Designing a minibinder against a bacterial DUF2267 protein

The target is a bacterial DUF2267 domain-containing protein.

Target sequence: MPFPSEYQRATDHFCAFLTEVRDRCGYGSSHQAYTTVQGVFQVFRCRLSLADAIRFAGALPVGMRALFIADWDPDEERLPFIDHAQMNCEVSQLRSEHNFSTRTAIEEVATCLWLHVDREKLEAVLAKLPTAAADFWSPV

Starting binder sequence: DDDIEEKLKKILKLFFKIFKKFKKDNDDDDEDFFALLKLAQLFLVVFGDGPDFSKDSAKKAAAAAQKLAKEYLKQ

Computed backbone of the complex, before any changes:
Amino acid sequence: MPFPSEYQRATDHFCAFLTEVRDRCGYGSSHQAYTTVQGVFQVFRCRLSLADAIRFAGALPVGMRALFIADWDPDEERLPFIDHAQMNCEVSQLRSEHNFSTRTAIEEVATCLWLHVDREKLEAVLAKLPTAAADFWSPV
Amino acid sequence: DDDIEEKLKKILKLFFKIFKKFKKDNDDDDEDFFALLKLAQLFLVVFGDGPDFSKDSAKKAAAAAQKLAKEYLKQ
Repeated sequence: MPFPSEYQRATDHFCAFLTEVRDRCGYGSSHQAYTTVQGVFQVFRCRLSLADAIRFAGALPVGMRALFIADWDPDEERLPFIDHAQMNCEVSQLRSEHNFSTRTAIEEVATCLWLHVDREKLEAVLAKLPTAAADFWSPV
Repeated sequence: DDDIEEKLKKILKLFFKIFKKFKKDNDDDDEDFFALLKLAQLFLVVFGDGPDFSKDSAKKAAAAAQKLAKEYLKQ
């Protein structure tokens, strides 16, 4: 039985996003892009209240939302926002078996994310989050 | 406030039990990402688009999660 067309469109959109991340970061595969985006989301998510993380997830297209909420432990340690260089190091450490993320992974993923989301919707959500959360996603 | 955060934590834990059950019932490797997509769609069913997390919206999210749990967990 073929998949519902909405799932295929969501998969195509998500794969296009990963392809752009792959190409921008110089990765050899979309799997490397996938784990990098996952790491960036995990580093960001642990710095939000559950309410704010849920608000942010609601602004994402369904494929990116799926990755954002995947493997989410609601008891995970809440961490403060710190500078991007240090948070990029955390992204690299989350992928220790596949330590291929660039030192600018957060910035590169952010650039790609803004090209693939409803910009007005994401802007509205980020305006309701702490300033540091909006700064996390600011392209350099 | 702390009460809302604790309610949301419980709702999320119930929500992810549904996903774990659904993934466990699904042996096809090709359906792993589709299981995540379904989870992401159900996420909006539970929490809505742009939630304000008043006491009323937290109660609605809890009721929605429990309804989904009855449907997918079958007890």

All structures and binding outcomes here are predicted by a computer model, not measured.

Design 1. What happens when the binder takes F16R in helix 1 and D56E in helix 3? Prediction: the modelled interaction gets stronger. F16 lies against the target's W72 and P74, whereas arginine keeps the W72 contact and forms salt bridges with the target's D71 and D73. Binder position 56 makes no lasting contact in either form. A positive charge beside an acidic loop is the likelier explanation, though the mutations are not tested separately. Both are kept, and this design becomes the current lead.

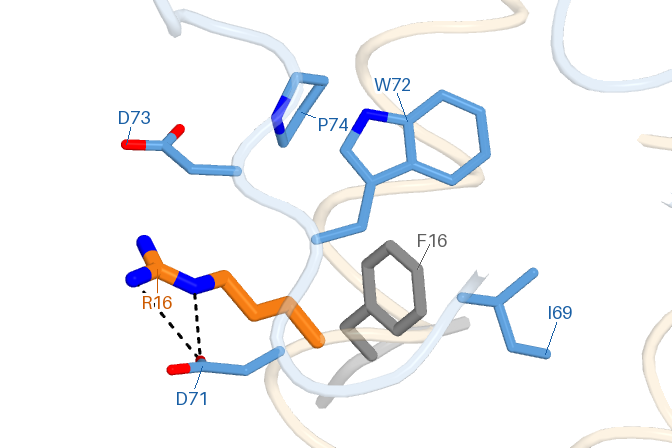
F16R beside target residues D71, W72, D73 and P74, with the old side chain in gray, the new one in orange and the target's residues in blue. In every panel, a dashed line is a polar contact in that particular model; the text counts only contacts that most of the models share.

Design 2. How does the current lead respond to K13F in helix 1 and F43L in helix 2? Prediction: it binds far more weakly in the model. Phenylalanine cannot keep K13's salt bridge to the target's D75. The binder's F43 spans target residues I54, A57, I69 and W72, but leucine reaches only A66 and I69, and the binder shifts on the target. Both the lost charge pair and a poorly filled hydrophobic patch may contribute. Neither mutation is kept.

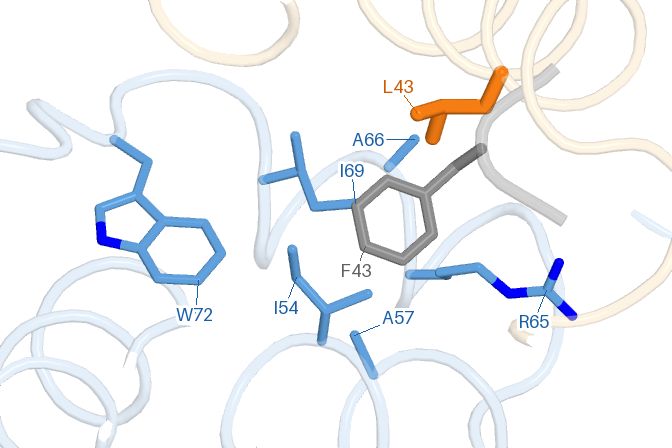
F43L among target residues I54, A57, A66, I69 and W72.

Design 3. What about two neighbours in helix 2, A40D and Q41M? Prediction: affinity is expected to stay about the same. Aspartate exchanges A40's backbone hydrogen bond to the target's R65 for a salt bridge, while methionine gives up Q41's hydrogen bond and contact with the target's Y7. Elsewhere, the target's D71 pairs with the binder's K23 in place of R16. Gains and losses may cancel, and the current lead stays.

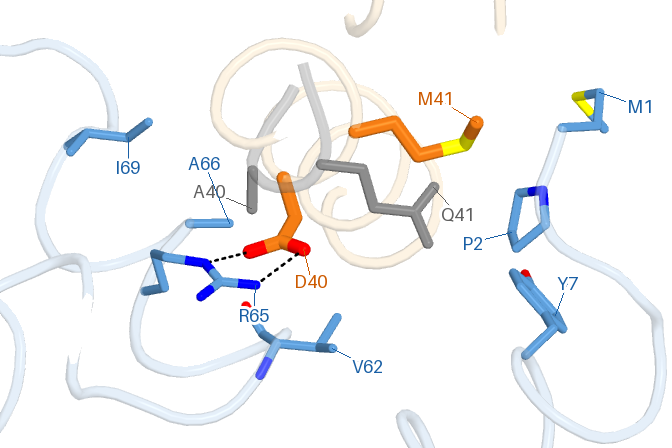
A40D and Q41M with target residues Y7, V62, R65 and A66.

Design 4. Suppose leucine and phenylalanine trade places, with L8F in helix 1 and F47L in helix 2? Prediction: computed affinity falls sharply. The binder's L8 touches the target's L50, A51 and I54, while the bulkier F8 meets only I54. The binder's F47 also rests on I54, which the shorter leucine hardly reaches. The composition is unchanged, suggesting that this surface is sensitive to where each hydrophobic shape sits. The swap is dropped.

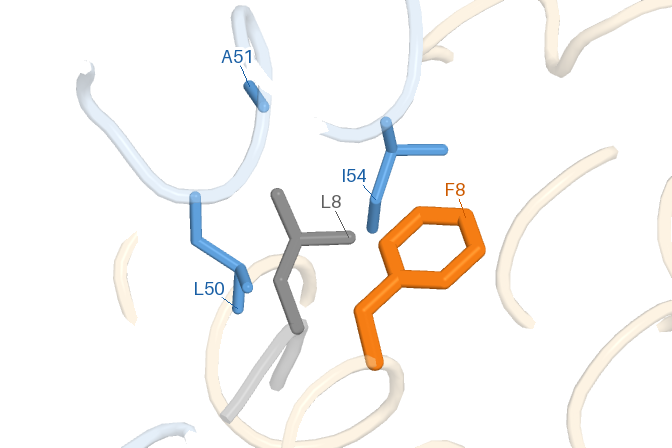
L8F beside target residues L50, A51 and I54.

Design 5. What do L36W and F43Y do in helix 2? Prediction: they greatly destabilize the modelled complex. Tryptophan makes fuller contact with the target's Y34 and A66. Tyrosine hydrogen-bonds to the target backbone at I54 and G58 but loses W72, and the binder's A40 loses its backbone hydrogen bond to the target's R65. Accommodating a hydroxyl or a large ring may disturb the surrounding fit more than the new contacts repay. Both mutations are set aside.

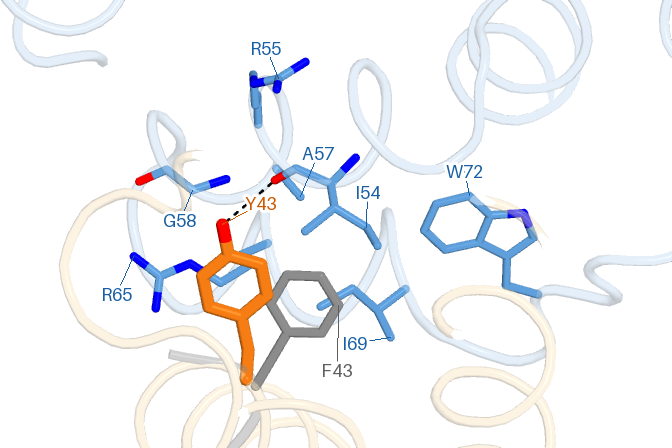
F43Y among target residues I54, A57, G58, R65, I69 and W72.

Design 6. Does it matter if two hydrophobic residues turn polar, through F19N in helix 1 and L36E in helix 2? Prediction: the modelled interaction hardly changes. Asparagine gives up most of F19's contact with the target's A70 and D71, and glutamate only grazes the target, as leucine does. The binder's R16 also loses the target's D71 and W72, so those contacts appear dispensable here. The current lead is retained.

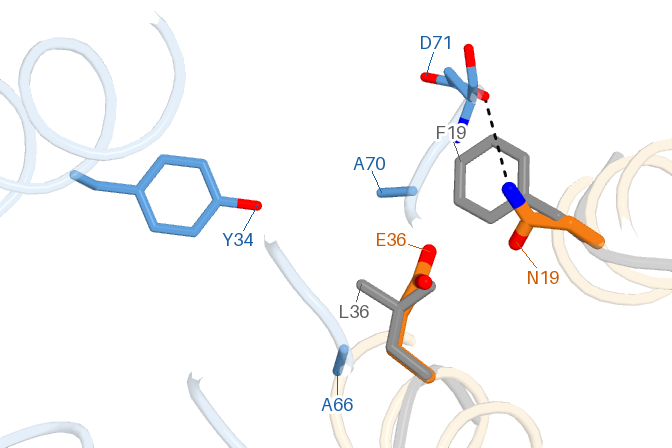
F19N and L36E near target residues Y34, A66, A70 and D71.

Design 7. What follows from two tyrosines, F19Y in helix 1 and P51Y in the loop after helix 2? Prediction: computed affinity holds roughly level. The binder's Y19 meets the target's A70 and D71 just as phenylalanine does. Its Y51 no longer rests against the target's R55 but keeps the backbone hydrogen bond to it, a kind of bond that need not depend on the side chain. Neither tyrosine is carried forward.

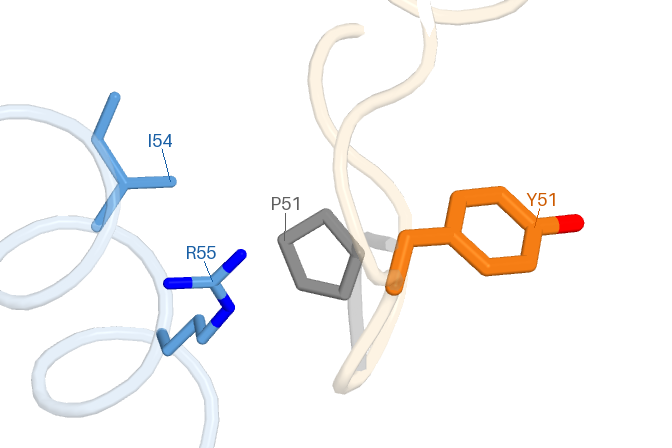
P51Y beside target residues I54 and R55.

Design 8. How do K13R in helix 1 and L44M in helix 2 fare? Prediction: the pair is expected to enhance affinity. Arginine preserves lysine's contact with the target's P74 and salt bridge with D75. Methionine stays against the target's R65 and also reaches G58, while the binder's D52 gains a backbone hydrogen bond to the target's R55. Longer side chains of similar chemistry may fit better, although neither can be credited alone. This design is now the current lead.

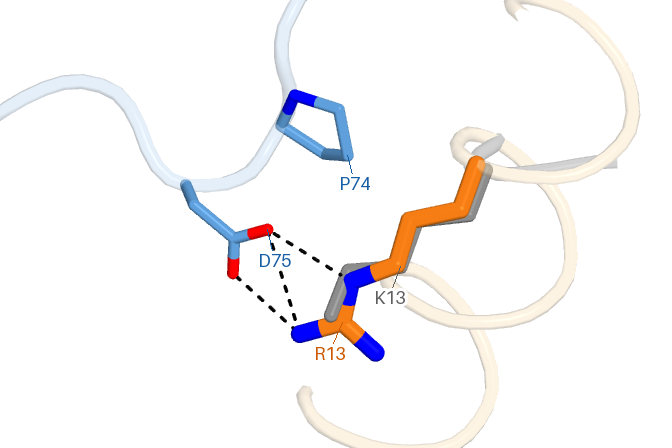
K13R beside target residues P74 and D75.

Design 9. With R13 and M44 in the binder, what do A40D and Q41M do in helix 2? Prediction: the modelled interaction gets weaker. Aspartate forms a salt bridge with the target's R65 and a hydrogen bond with Y7. However, A40's backbone bond to R65 goes, as do Q41's hydrogen bonds to the target's E6 and Y7. The same pair is neutral in design 3, so its cost seems to depend on the surrounding sequence. It is not adopted.

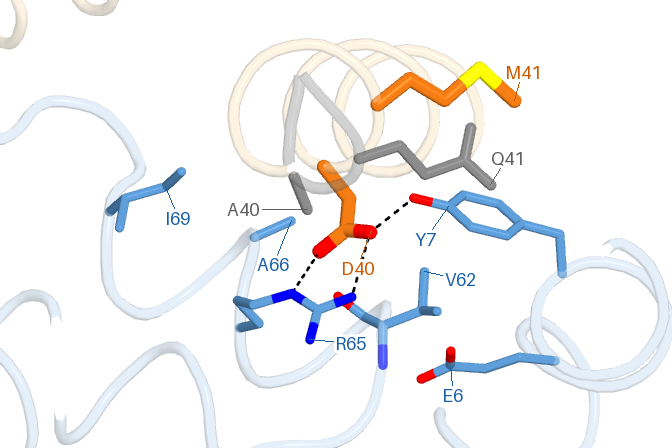
A40D and Q41M with target residues E6, Y7, V62 and R65.

Design 10. And if A40D comes with L68Y, in helix 3? Prediction: computed affinity falls. Binder position 68 has no stable contact with the target before or after. Aspartate again pairs with the target's R65, at the expense of the backbone hydrogen bond and the contact with the target's A66. With the binder's Q41 unchanged, suspicion falls on aspartate, though tyrosine could affect the binder's own fold. The current lead stands.

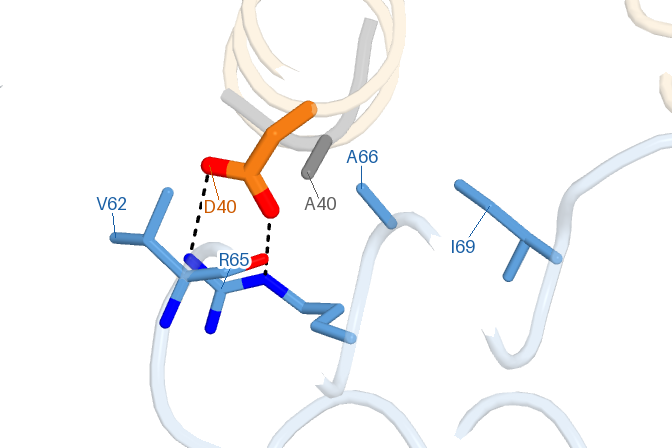
A40D among target residues V62, R65, A66 and I69.

Design 11. What is the effect of E5V in helix 1 with F33M in helix 2? Prediction: the design binds about as tightly in the model. Valine loses E5's salt bridge to the target's R78 and only brushes L50. Methionine keeps F33's contact with the target's F14 but not T11. The binder's K9 regains a salt bridge to the target's D75, which may compensate. The current lead is unchanged.

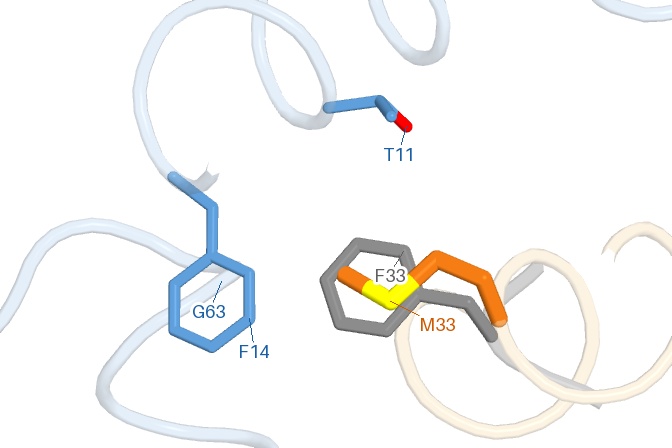
F33M near target residues T11, F14 and G63.

Design 12. Where do L39I and F43Q, both in helix 2, leave the complex? Prediction: they are expected to reduce affinity greatly. Isoleucine meets the target's A70 instead of I69. Glutamine touches the target's R65 and I69 but abandons I54, A57 and W72, and the binder settles in a different position. A polar amide is probably a poor substitute for a ring on this hydrophobic patch. Both mutations are discarded.

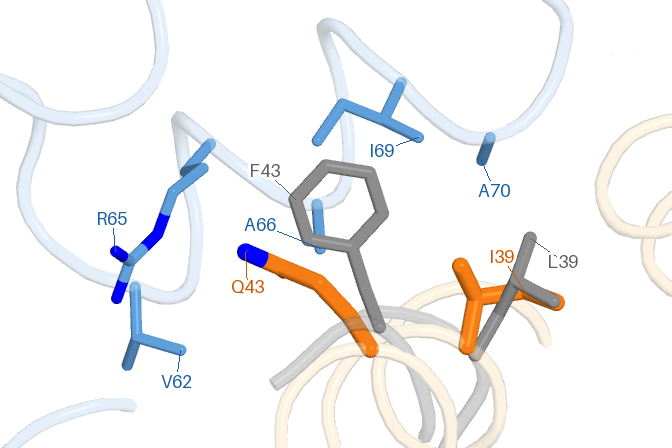
F43Q and L39I, with the old binder laid onto the new pose, near target residues R65, A66, I69 and A70.

Design 13. What if helix 1 carries E5Y and L12I? Prediction: there is little change in computed affinity. Tyrosine stays against the target's L50 without the salt bridge to R78. Isoleucine keeps the target's W72 and P74 and exchanges L50 for I54, plausibly an even trade of hydrophobic contacts. Together with design 11, this suggests that the charge on the binder's E5 is optional. Neither mutation is retained.

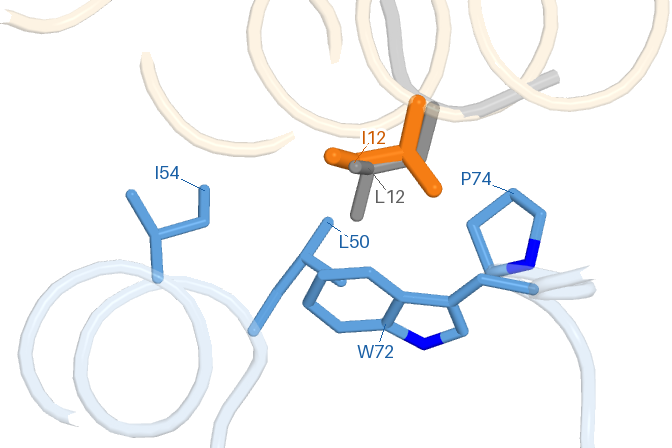
L12I among target residues L50, I54, W72 and P74.

Design 14. How about D32L together with F33M, in helix 2? Prediction: they stabilize the modelled complex. Neither residue at binder position 32 holds a steady contact, and methionine touches the target's T11 and F14 as phenylalanine does, so the contacts do not explain the gain. Leucine favors a helix more than aspartate does, which might help. F33M also appears in the neutral design 11, but with another partner, so the credit remains uncertain. Both mutations enter the current lead.

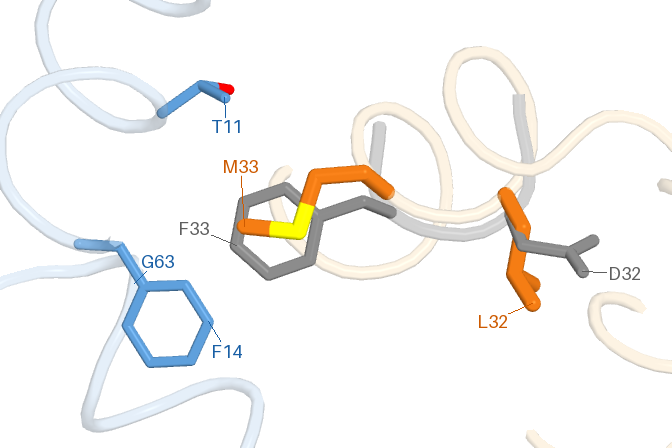
F33M and D32L with target residues T11, F14 and G63.

Design 15. What comes of K9R in helix 1 and F47H in helix 2? Prediction: the modelled interaction gets much weaker. Arginine adds a salt bridge to the target's D75 and a hydrogen bond to the backbone of P74. Histidine still touches the target's I54, but the binder's F43 loses the target's W72, and the binder's D49 loses its salt bridge to the target's K121. A more polar ring against I54 is a plausible cause, though it is not isolated. The pair is dropped.

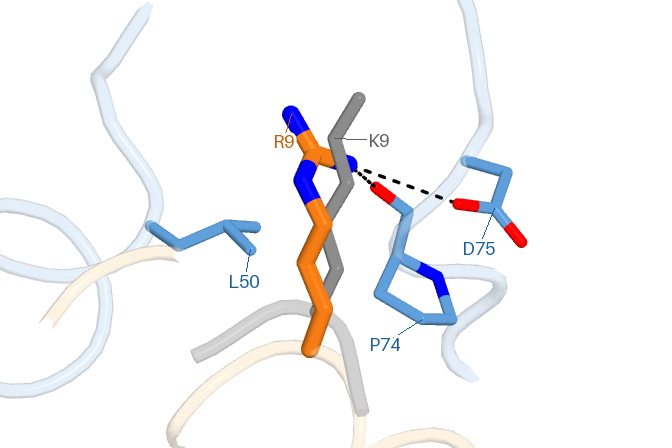
K9R beside target residues L50, P74 and D75.

Design 16. How does the binder take R16Q in helix 1 and D52W in the loop after helix 2? Prediction: computed affinity falls steeply. Glutamine hydrogen-bonds to the target backbone at I69, D71 and W72, but forfeits the salt bridges to D71 and D73. Tryptophan lies against the target's R55 and K128. Losing the positive charge would fit with design 1, although the bulky loop residue may share the blame. Neither mutation is kept.

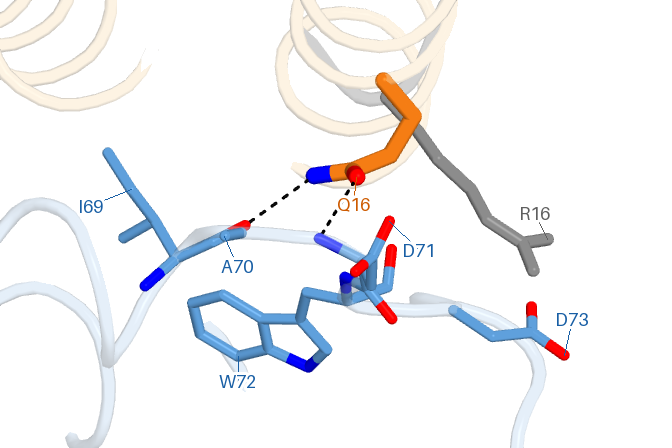
R16Q beside target residues I69, D71, W72 and D73.

Design 17. Now that helix 2 carries L32 and M33, what do A40D and Q41M do? Prediction: they are expected to reduce affinity. Methionine touches the target's F3 and Y7, and aspartate pairs with R65. As in design 9, Q41's hydrogen bonds to the target's E6 and Y7 disappear, along with A40's backbone bond to R65. The new contacts apparently fail to make up the difference, and the current lead stays.

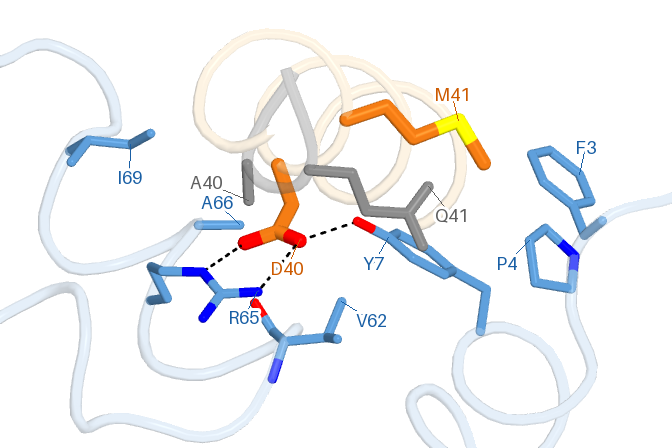
A40D and Q41M with target residues F3, Y7, V62 and R65.

Design 18. What results from L8I in helix 1 alongside A40D in helix 2? Prediction: the design binds far more weakly in the model. Isoleucine keeps the target's L50 but loses A51 and I54, while aspartate makes its familiar trade at the target's R65. The drop exceeds that of the other A40D designs, suggesting that a side chain branching close to the backbone fits binder position 8 poorly. Both mutations are rejected.

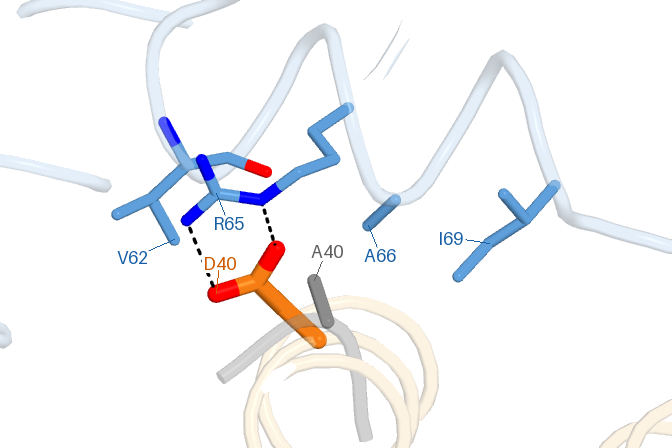
A40D near target residues V62, R65, A66 and I69.

The best overall is design 14, which carries K13R, F16R, D32L, F33M, L44M and D56E and is predicted to bind far more tightly than the starting binder.

Final binder sequence: DDDIEEKLKKILRLFRKIFKKFKKDNDDDDELMFALLKLAQLFMVVFGDGPDFSKESAKKAAAAAQKLAKEYLKQ

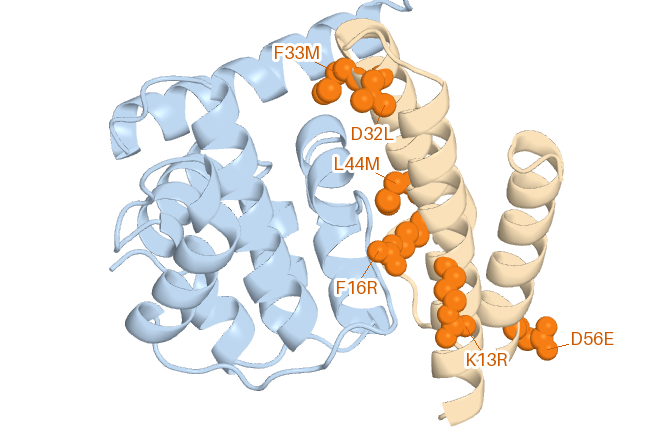
The whole final complex, with the target in pale blue, the binder in pale orange and the side chains that differ from the start as orange spheres.

What, then, does this target want from a binder? The predictions favor closely fitted hydrophobic side chains around the target's I54: leucine at binder position 8 and phenylalanine at 43 and 47, with F43 also reaching the target's A57, I69 and W72. Every design that alters one of these three is predicted to bind far more weakly, though each carries two mutations. Beside this patch, the predictions favor arginine at binder positions 13 and 16, facing the target's acidic D71, D73 and D75.

Along binder helix 2, they favor a small alanine at 40 against the target's R65 and A66, and glutamine at 41 to hydrogen-bond with the target's E6 and Y7. Methionine at binder positions 33 and 44 and leucine at 32 belong to favorable pairs, while positions 5, 12, 19 and 51 tolerate the replacements tried. The predictions argue against aspartate at 40, against removing the positive charge at 13 or 16, and against changing the shape or polarity of 8, 43 or 47, even in a design that gains a hydrogen bond or salt bridge.